The target is a VapC family toxin from a type II toxin-antitoxin system of Saprospirales, or possibly one domain of it. The site is a largely helical surface where aliphatic and aromatic side chains lie among lysines and glutamates. The binder is an antibody Fv.

Target sequence: MLIDSNIIIIASKLTNIGVLNYLKKREKALCASIVSKIEVLGYHQLKQVEKEFLNNFFNAIPILQLDAVVAEKAIELRQRKPLSLADSILAATALVNNLPLFTDNIKDYAGIKGLKLISVDDALSSS

Starting design: VH: QVHLVQSGAEVKKPGASVKVSCKASGYTFTNDYMHWVRQAPGQRLEWMGWINLGSGETRYSQKFQDRVTITRDTSASTAYMELSSLRSEDTAVYYCALTRPSPFLQSMSIWGQGTMVTVSS VL: DIVMTQSPDSLAVSLGERATINCKSSQNLLRSFPEMFSLAWYQQKPGQPPKLLFYWGILRASGVPDRFSGSGSGTDFTLTISSLQAEDVAVYYCHQSFSTNQTFGGGTKVEIK

The predicted pose of the binder on its target:
């Protein structure tokens, strides 16, 4: 299961314990794109306590790289639909690796053929 | 499987030092934390400090910071705890404990068997 | 230092009955990020190292039986054994990692009545 940059932030809130429990049950199947790692850890206003947790999180799961195969797929996706650079890489990573994408923003990925999506609502209803 | 194997029991005189080793097998040192915890007979668990096995960064308990040194040897997959200026109240079982890599687990999940250190005149 | 106070010091419970162990911290253990409690529970049997039961206050460690539950918030935390088994006879410790100077509670000895 490939997670979007926002999912770990959402799961870190006490009010979203259901999302955290969903991730914990599947912790051995979690992975992230290198682009998500850059977006989260590259934020210039991260506090030290945030950096420590997020570094541990990304060090404990597989980080899928932006290689030539993923890049070509991302190019195809951007030619068909107005996707941000980060979203195109994330969707391409999920497709190339045959992984479902867990995101709080289903609408951005709607209509991408072959892409399996998991919403926050889907995660909460399956618990 | 990850196992922590500690060095054997030691008897020391007051004023001496002790160095306890903790060898990890089935595990390559990463940015995990190795903790040291002691327990005097009939007493509560007492946290002494940790080392980040990747970076070598340490943090010590205020109680022990002047007498404890925690180190690691990455090539030997071994951590060490040295306690100096020993007193009779330092008689305890000394444990190493590892924070296993998990995106959510940041508590001491894997423990060594313990090392008894006896300080007597 | 954050003082961890456990109650009771010892507890005798009949087999199959509920055991309740309380832990109170001198400070709120809720982290700003993640918004979770920096509290763990450990079980220690005689002559053995501690075994992790719960972390982040309420998350069960792998292999911990369902009869164990962790609850609480802020400064007040509870470990409950819903139906005490013979193998549950141990000393139970709460532990905080909220501050850089980590501390344990005094322990609660659970025995069969």
């Amino acid at each position: 299961m490939l997670i979007d940059s926002n999912i770990i932030i959402i799961a870190s809130k006490l009010t979203n314990i259901g999302v955290l429990n969903y991730l914990k049950k599947r912790e051995k199947a979690l992975c992230a794109s290198i682009v998500s790692k850059i977006e989260v850890l590259g934020y210039h206003q991260l506090k030290q306590v945030e950096k420590e947790f997020l570094n541990n999180f990304f060090n404990a799961i597989p980080i899928l790289q932006l290689d030539a195969v993923v890049a070509e797929k991302a190019i195809e996706l951007r030619q068909r639909k107005p996707l941000s650079l980060a979203d195109s890489i994330l969707a391409a990573t999920a497709l190339v690796n045959n992984l479902p994408l867990f995101t709080d923003n289903i609408k951005d990925y709607a209509g991408i053929k072959g892409l399996k999506l998991i919403s926050v609502d889907d995660a909460l209803s399956s618990s | 499987q990850v196992h922590l194997v500690q060095s054997g029991a030691e008897v020391k005189k007051p004023g001496a030092s002790v160095k306890v080793s903790c060898k990890a097998s089935g595990y390559t040192f990463t940015n995990d934390y190795m903790h040291w915890v002691r327990q005097a007979p009939g007493q509560r668990l007492e946290w002494m400090g940790w080392i980040n096995l990747g970076s070598g960064e340490t943090r010590y308990s205020q109680k022990f910071q002047d007498r404890v040194t925690i180190t690691r040897d990455t090539s030997a997959s071994t951590a060490y705890m040295e306690l100096s200026s020993l007193r009779s109240e330092d008689t305890a079982v000394y444990y190493c404990a590892l924070t296993r890599p998990s995106p959510f687990l940041q508590s001491m999940s894997i423990w060594g068997q313990g090392t008894m250190v006896t300080v007597s005149s | 230092d954050i003082v961890m106070t456990q109650s009771p010091d010892s507890l005798a419970v009949s087999l199959g009955e509920r055991a309740t162990i309380n832990c109170k911290s001198s400070q709120n253990l809720l982290r700003s990020f993640p918004e979770m409690f920096s509290l763990a529970w450990y079980q220690q049997k005689p002559g053995q190292p501690p075994k992790l039961l719960f972390y982040w206050g309420i998350l069960r460690a792998s292999g911990v039986p369902d009869r164990f539950s962790g609850s609480g918030s802020g400064t007040d935390f509870t470990l409950t054994i819903s139906s005490l088994q013979a193998e549950d006879v141990a000393v139970y410790y709460c532990h905080q990692s909220f501050s850089t100077n980590q501390t344990f509670g005094g322990g609660t000895k659970v025995e069969i009545k």

Structures and outcomes are all computed, so every binding effect described here is a prediction. Binder residues carry H: (heavy chain) or L: (light chain), with sequential numbering along each chain, and target residues have no prefix. Each candidate is made from and compared with the working design, the best so far.

The predicted interface for L:Arg60 to Lys is about as good as that of the working design. This CDR-L2 residue hydrogen-bonds to Lys24 through its backbone, and lysine keeps the bond, which does not require the arginine side chain. The mutation is not retained.

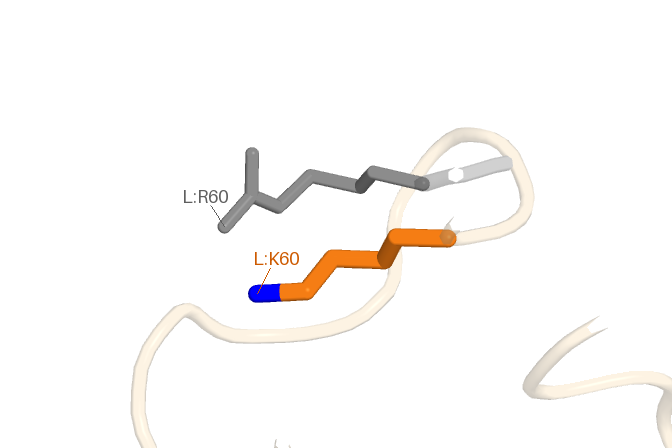
L:Arg60 to Lys, with the old side chain gray and the new one orange; target residues, blue in the close-ups, are too distant to be drawn here. The close-ups each come from a single predicted structure, whose polar contacts are dashed; the description keeps to bonds found in a majority of the models.

The expectation for L:Arg60 to Tyr is that it leaves binding essentially unchanged. The backbone bond to Lys24 gives way to a glancing contact. Since this carries no evident cost, the bond appears to contribute little. Arginine stays.

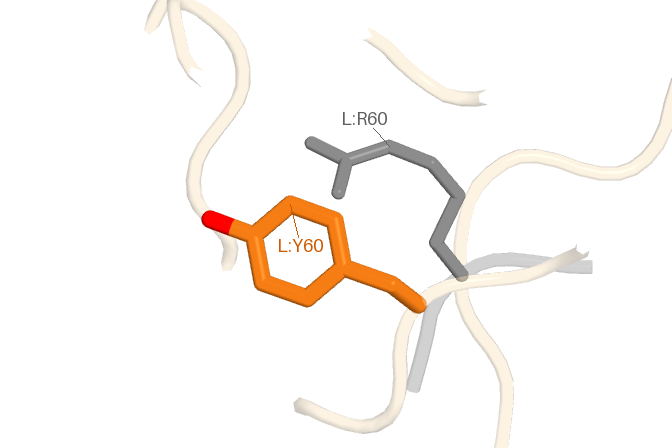
L:Arg60 to Tyr, with no target residue near enough to draw.

In the L:Glu35 to Gly variant, predicted recognition of the target is far poorer. The CDR-L1 glutamate pairs backbone to backbone with Ser12, lies against Lys13 and Leu14, and hydrogen-bonds to the Leu14 backbone. With glycine, no reliable bound arrangement emerges. Removing the side chain and making the loop more flexible may both contribute, and the candidate is discarded.

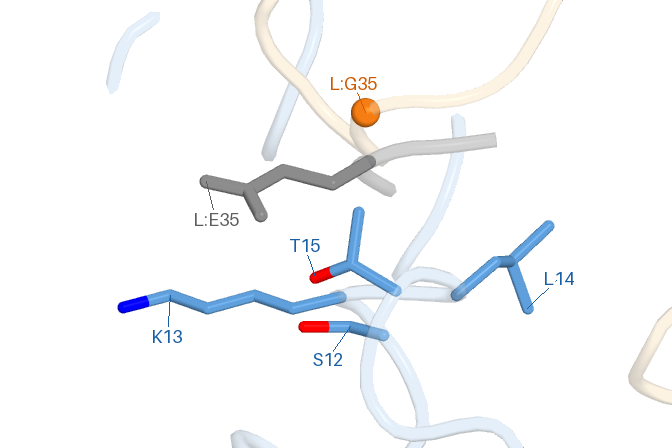
L:Glu35 to Gly, shown with Ser12, Lys13, Leu14 and Thr15.

H:Pro101 to Leu probably makes no difference to modeled binding. This CDR-H3 proline only grazes Ala60, and leucine finds no consistent partner, so the extra hydrophobic surface seems to go unused. Proline is kept.

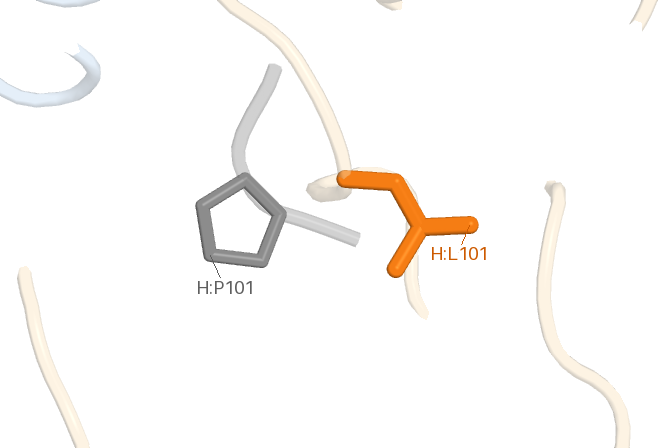
H:Pro101 to Leu, with no target residue in drawing range.

With H:Phe104 to Trp, the binder is predicted to hold the target about as tightly as the working design does. The CDR-H3 phenylalanine sits against Leu20, Leu23, Lys24, Glu27, Leu30 and Phe57. Tryptophan preserves most of this packing, loses Leu30 and hydrogen-bonds to Glu27, while H:Ser102 gives up its own bond to that glutamate. H:Leu105 also reaches Asn56. Gains and losses apparently cancel, and phenylalanine remains.

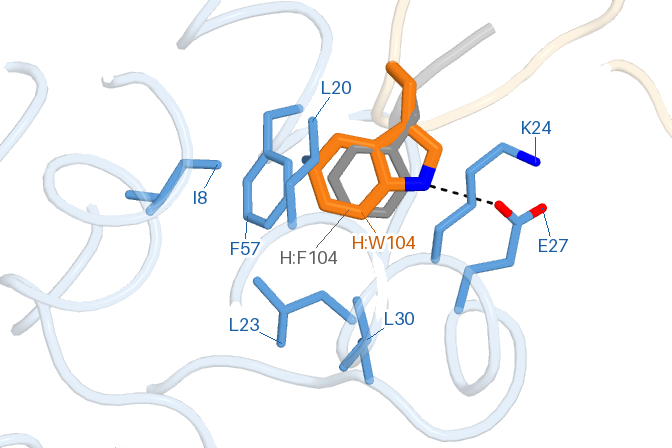
H:Phe104 to Trp among Ile8, Leu20, Leu23, Lys24, Glu27, Leu30 and Phe57.

It seems that L:Arg60 to Glu is inconsequential for predicted binding. The backbone bond to Lys24 persists, and the reversed charge forms no salt bridge with that lysine. Basic, aromatic and acidic residues all fare alike, suggesting that the target is largely indifferent to this side chain. The working design is unchanged.

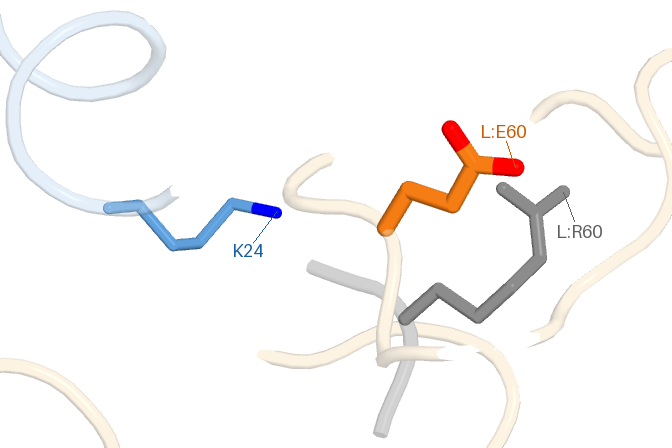
L:Arg60 to Glu beside Lys24.

The predicted interface for L:Phe33 to His is far worse than that of the working design. In CDR-L1, the phenyl ring nestles against Ile9, Ser12, Glu50, Phe53 and Leu54. Histidine retains only Glu50, to which it hydrogen-bonds, and L:Met36 picks up Leu14. The smaller, more polar ring likely forfeits hydrophobic burial that these gains cannot replace. It is rejected.

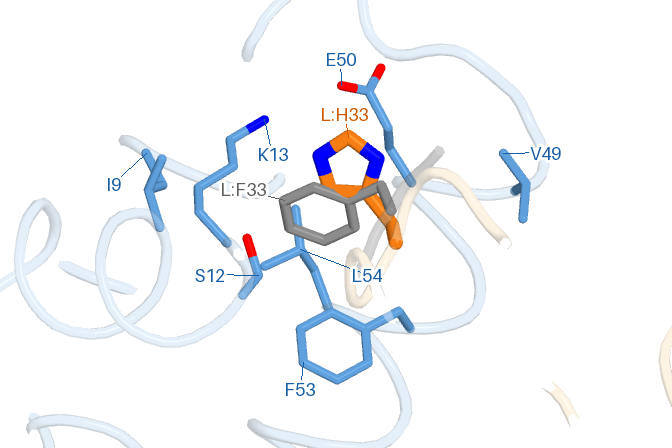
L:Phe33 to His, shown with Ile9, Ser12, Lys13, Val49, Glu50, Phe53 and Leu54.

The expectation for H:Arg100 to Glu is that it strengthens binding. Neither residue touches the target consistently, so direct contacts do not explain the gain. The charge reversal could act through longer-range electrostatics or the conformation of CDR-H3. This candidate becomes the working design.

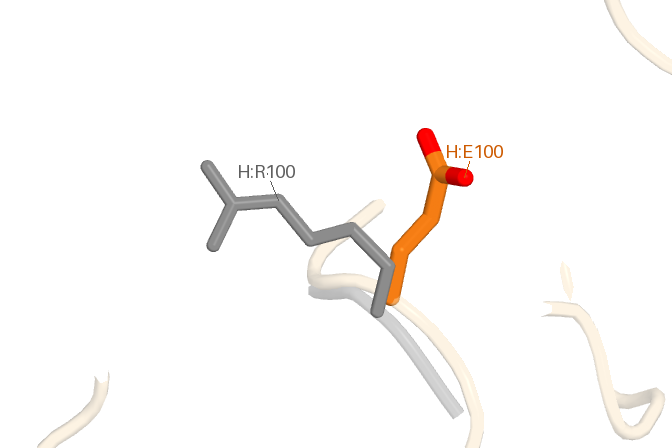
H:Arg100 to Glu, with no target residue close enough to appear.

In the L:Glu35 to Ile variant, modeled recognition is much poorer. In the current working design, the glutamate also forms a salt bridge with Lys13. Isoleucine makes backbone hydrogen bonds with Ser12 and Leu14 and still rests against Lys13 and Leu14, but cannot pair charges. Backbone bonding and packing thus appear insufficient without the carboxylate, and glutamate stays.

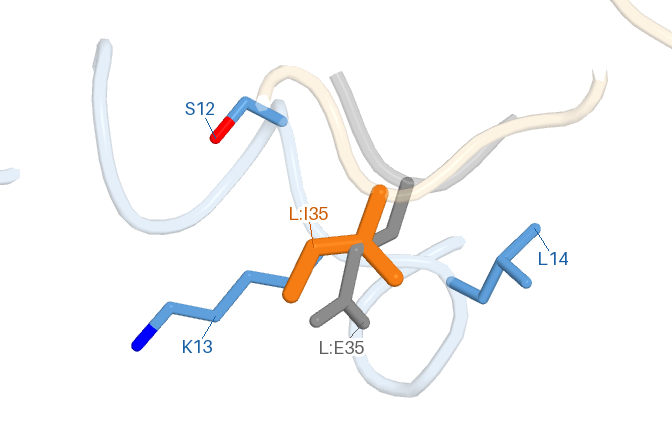
L:Glu35 to Ile next to Ser12, Lys13 and Leu14.

H:Tyr33 to Lys probably improves modeled binding. The CDR-H1 tyrosine only brushes Glu52, and lysine makes no lasting target contact, although L:Leu59 now leans on Lys24. Attraction to Glu52 at a distance is conceivable, but no salt bridge appears and the cause remains uncertain. The mutation is carried forward alongside H:Glu100.

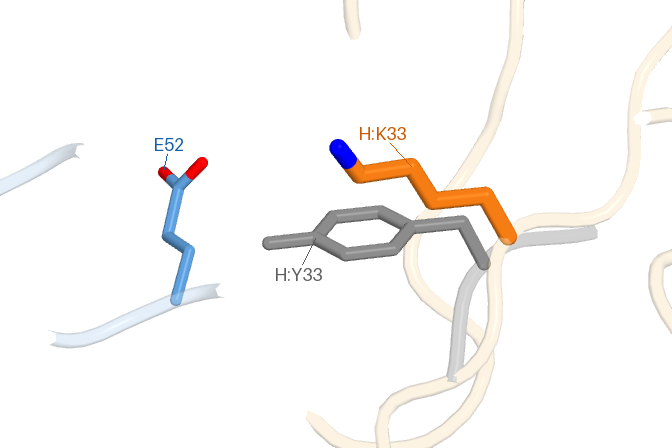
H:Tyr33 to Lys, shown with Glu52.

With L:Glu35 to Leu, the binder is predicted to hold the target more loosely. Leucine keeps backbone bonds with Ser12 and Leu14 and touches Lys13, but the salt bridge is gone. Nearby, L:Met36 gains Ser12 and Leu14 and L:Ile58 gains Leu14, while L:Phe33 loses Ile9 and L:Leu59 loses Lys24. The setback is smaller than with glycine or isoleucine, yet all three point to a need for the acidic side chain, which is retained.

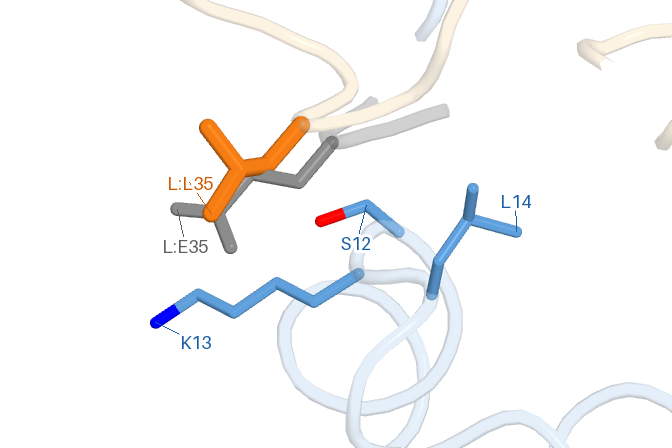
L:Glu35 to Leu beside Ser12, Lys13 and Leu14.

It seems that L:Ile58 to Val has little consequence for computed binding. The CDR-L2 isoleucine rests on Ile17, which the shorter valine scarcely reaches. That contact is presumably peripheral, and isoleucine is left in place.

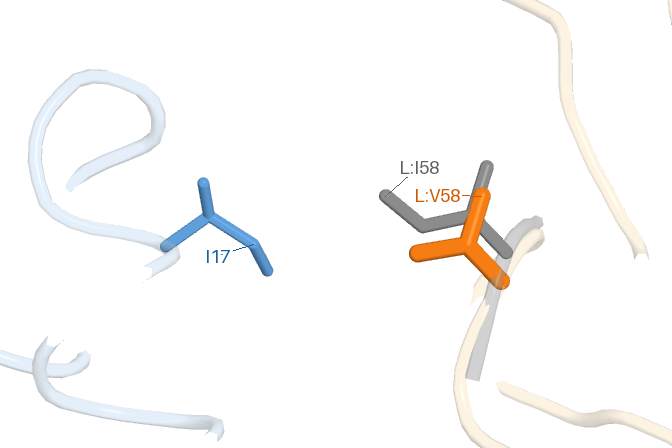
L:Ile58 to Val, shown with Ile17.

The predicted interface for L:Met36 to Leu is better than that of the working design. This CDR-L1 methionine spans Ile17 and Leu20, whereas leucine engages Leu20 alone. The gain therefore does not come from wider contact; a branched, less flexible side chain may settle onto this hydrophobic patch at lower entropic cost. The mutation joins the working design.

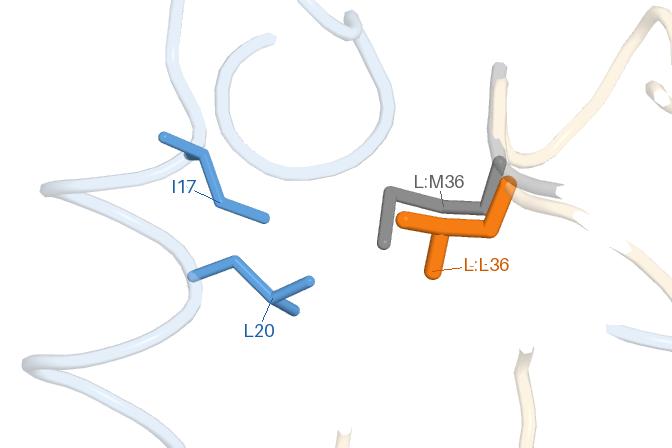
L:Met36 to Leu next to Ile17 and Leu20.

The expectation for H:Pro103 to Gly is that it greatly weakens binding. The CDR-H3 proline lies against Glu27, Phe57, Ala60 and Ile61, with its backbone hydrogen-bonded to Asn56. Glycine merely skims Glu27 and Ala60, and the backbone bonds to Asn56 from both this position and H:Ser102 disappear. The ring probably supplies a nonpolar surface while also holding the loop in shape. Proline stays.

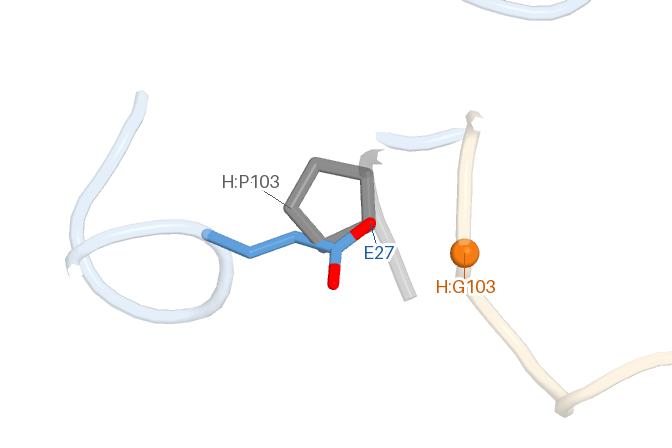
H:Pro103 to Gly near Glu27, with the old binder superimposed on the new pose.

In the L:Pro34 to Thr variant, predicted recognition is far poorer. Threonine touches Ser12 and Phe53 just as proline does, but its CDR-L1 neighbors suffer: L:Phe33 leaves Ser12, L:Glu35 loses its backbone pairing with Ser12, and L:Leu36 leaves Leu20. A new hydrogen bond from the framework residue L:Tyr55 to Lys24 does not compensate. Proline's restricted backbone likely positions the surrounding loop, and the candidate is dropped.

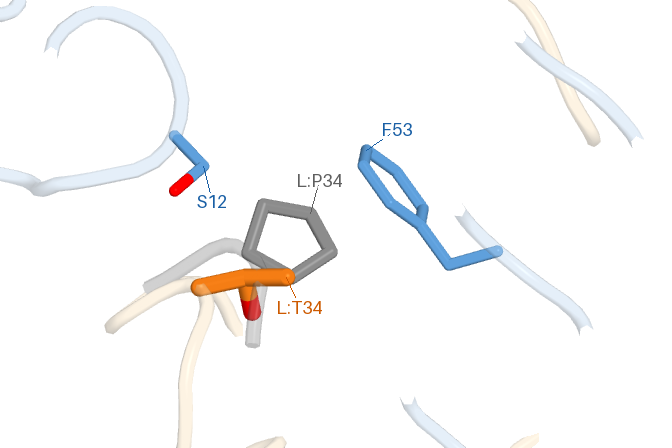
L:Pro34 to Thr, shown with Ser12 and Phe53.

L:Leu36 to Ile probably makes no difference to modeled binding. The side chain trades Leu20 for Ile17. Elsewhere, L:Phe37 reaches Leu14, L:Tyr55 hydrogen-bonds to Asn21, L:Trp56 exchanges Phe53 for Ile17, and H:Ser102 loses its backbone bond to Asn56. The rearrangement appears to balance out, suggesting that either branched residue suits the patch. Leucine is kept.

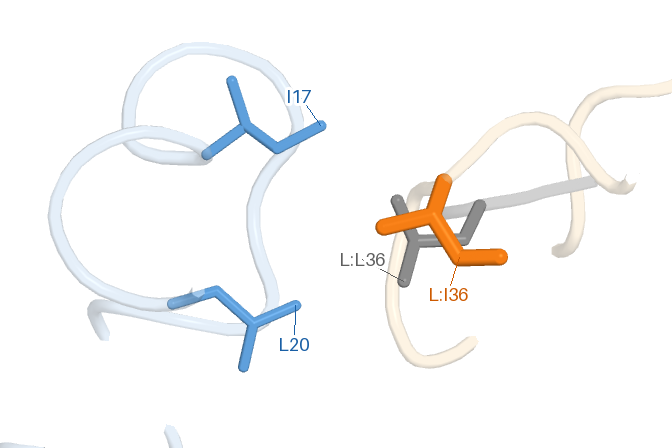
L:Leu36 to Ile beside Ile17 and Leu20.

The best design overall combines H:Arg100 to Glu, H:Tyr33 to Lys and L:Met36 to Leu. Its predicted binding is far better than that of the starting design, and its interface is modeled with confidence.

Final design: VH: QVHLVQSGAEVKKPGASVKVSCKASGYTFTNDKMHWVRQAPGQRLEWMGWINLGSGETRYSQKFQDRVTITRDTSASTAYMELSSLRSEDTAVYYCALTEPSPFLQSMSIWGQGTMVTVSS VL: DIVMTQSPDSLAVSLGERATINCKSSQNLLRSFPELFSLAWYQQKPGQPPKLLFYWGILRASGVPDRFSGSGSGTDFTLTISSLQAEDVAVYYCHQSFSTNQTFGGGTKVEIK

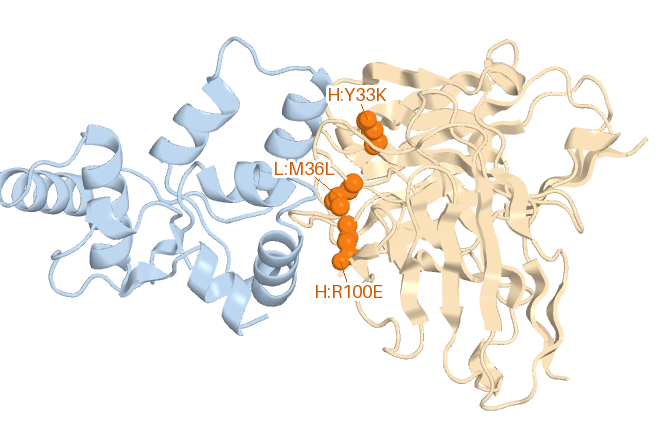
The whole final complex, with the target pale blue, the binder pale orange and the side chains that differ from the start as orange spheres.

The predictions favor an interface carried by CDR-L1 and CDR-H3. In CDR-L1, they call for a hydrophobic aromatic ring at L:33 against Ile9, Phe53 and Leu54, proline at L:34 to shape the loop, glutamate at L:35 beside Lys13, and leucine or isoleucine at L:36 on the patch formed by Ile17 and Leu20. In CDR-H3, they favor proline at H:103 against Phe57, Ala60 and Ile61, and accept phenylalanine or tryptophan at H:104 among Leu20, Leu23 and Phe57. Glutamate at H:100 and lysine at H:33 are also preferred, although neither makes steady contact, while the substitutions tried at H:101, L:58 and L:60 matter little. The changes to avoid are a smaller polar ring at L:33, loss of the carboxylate at L:35, and more flexible replacements for the prolines at L:34 and H:103.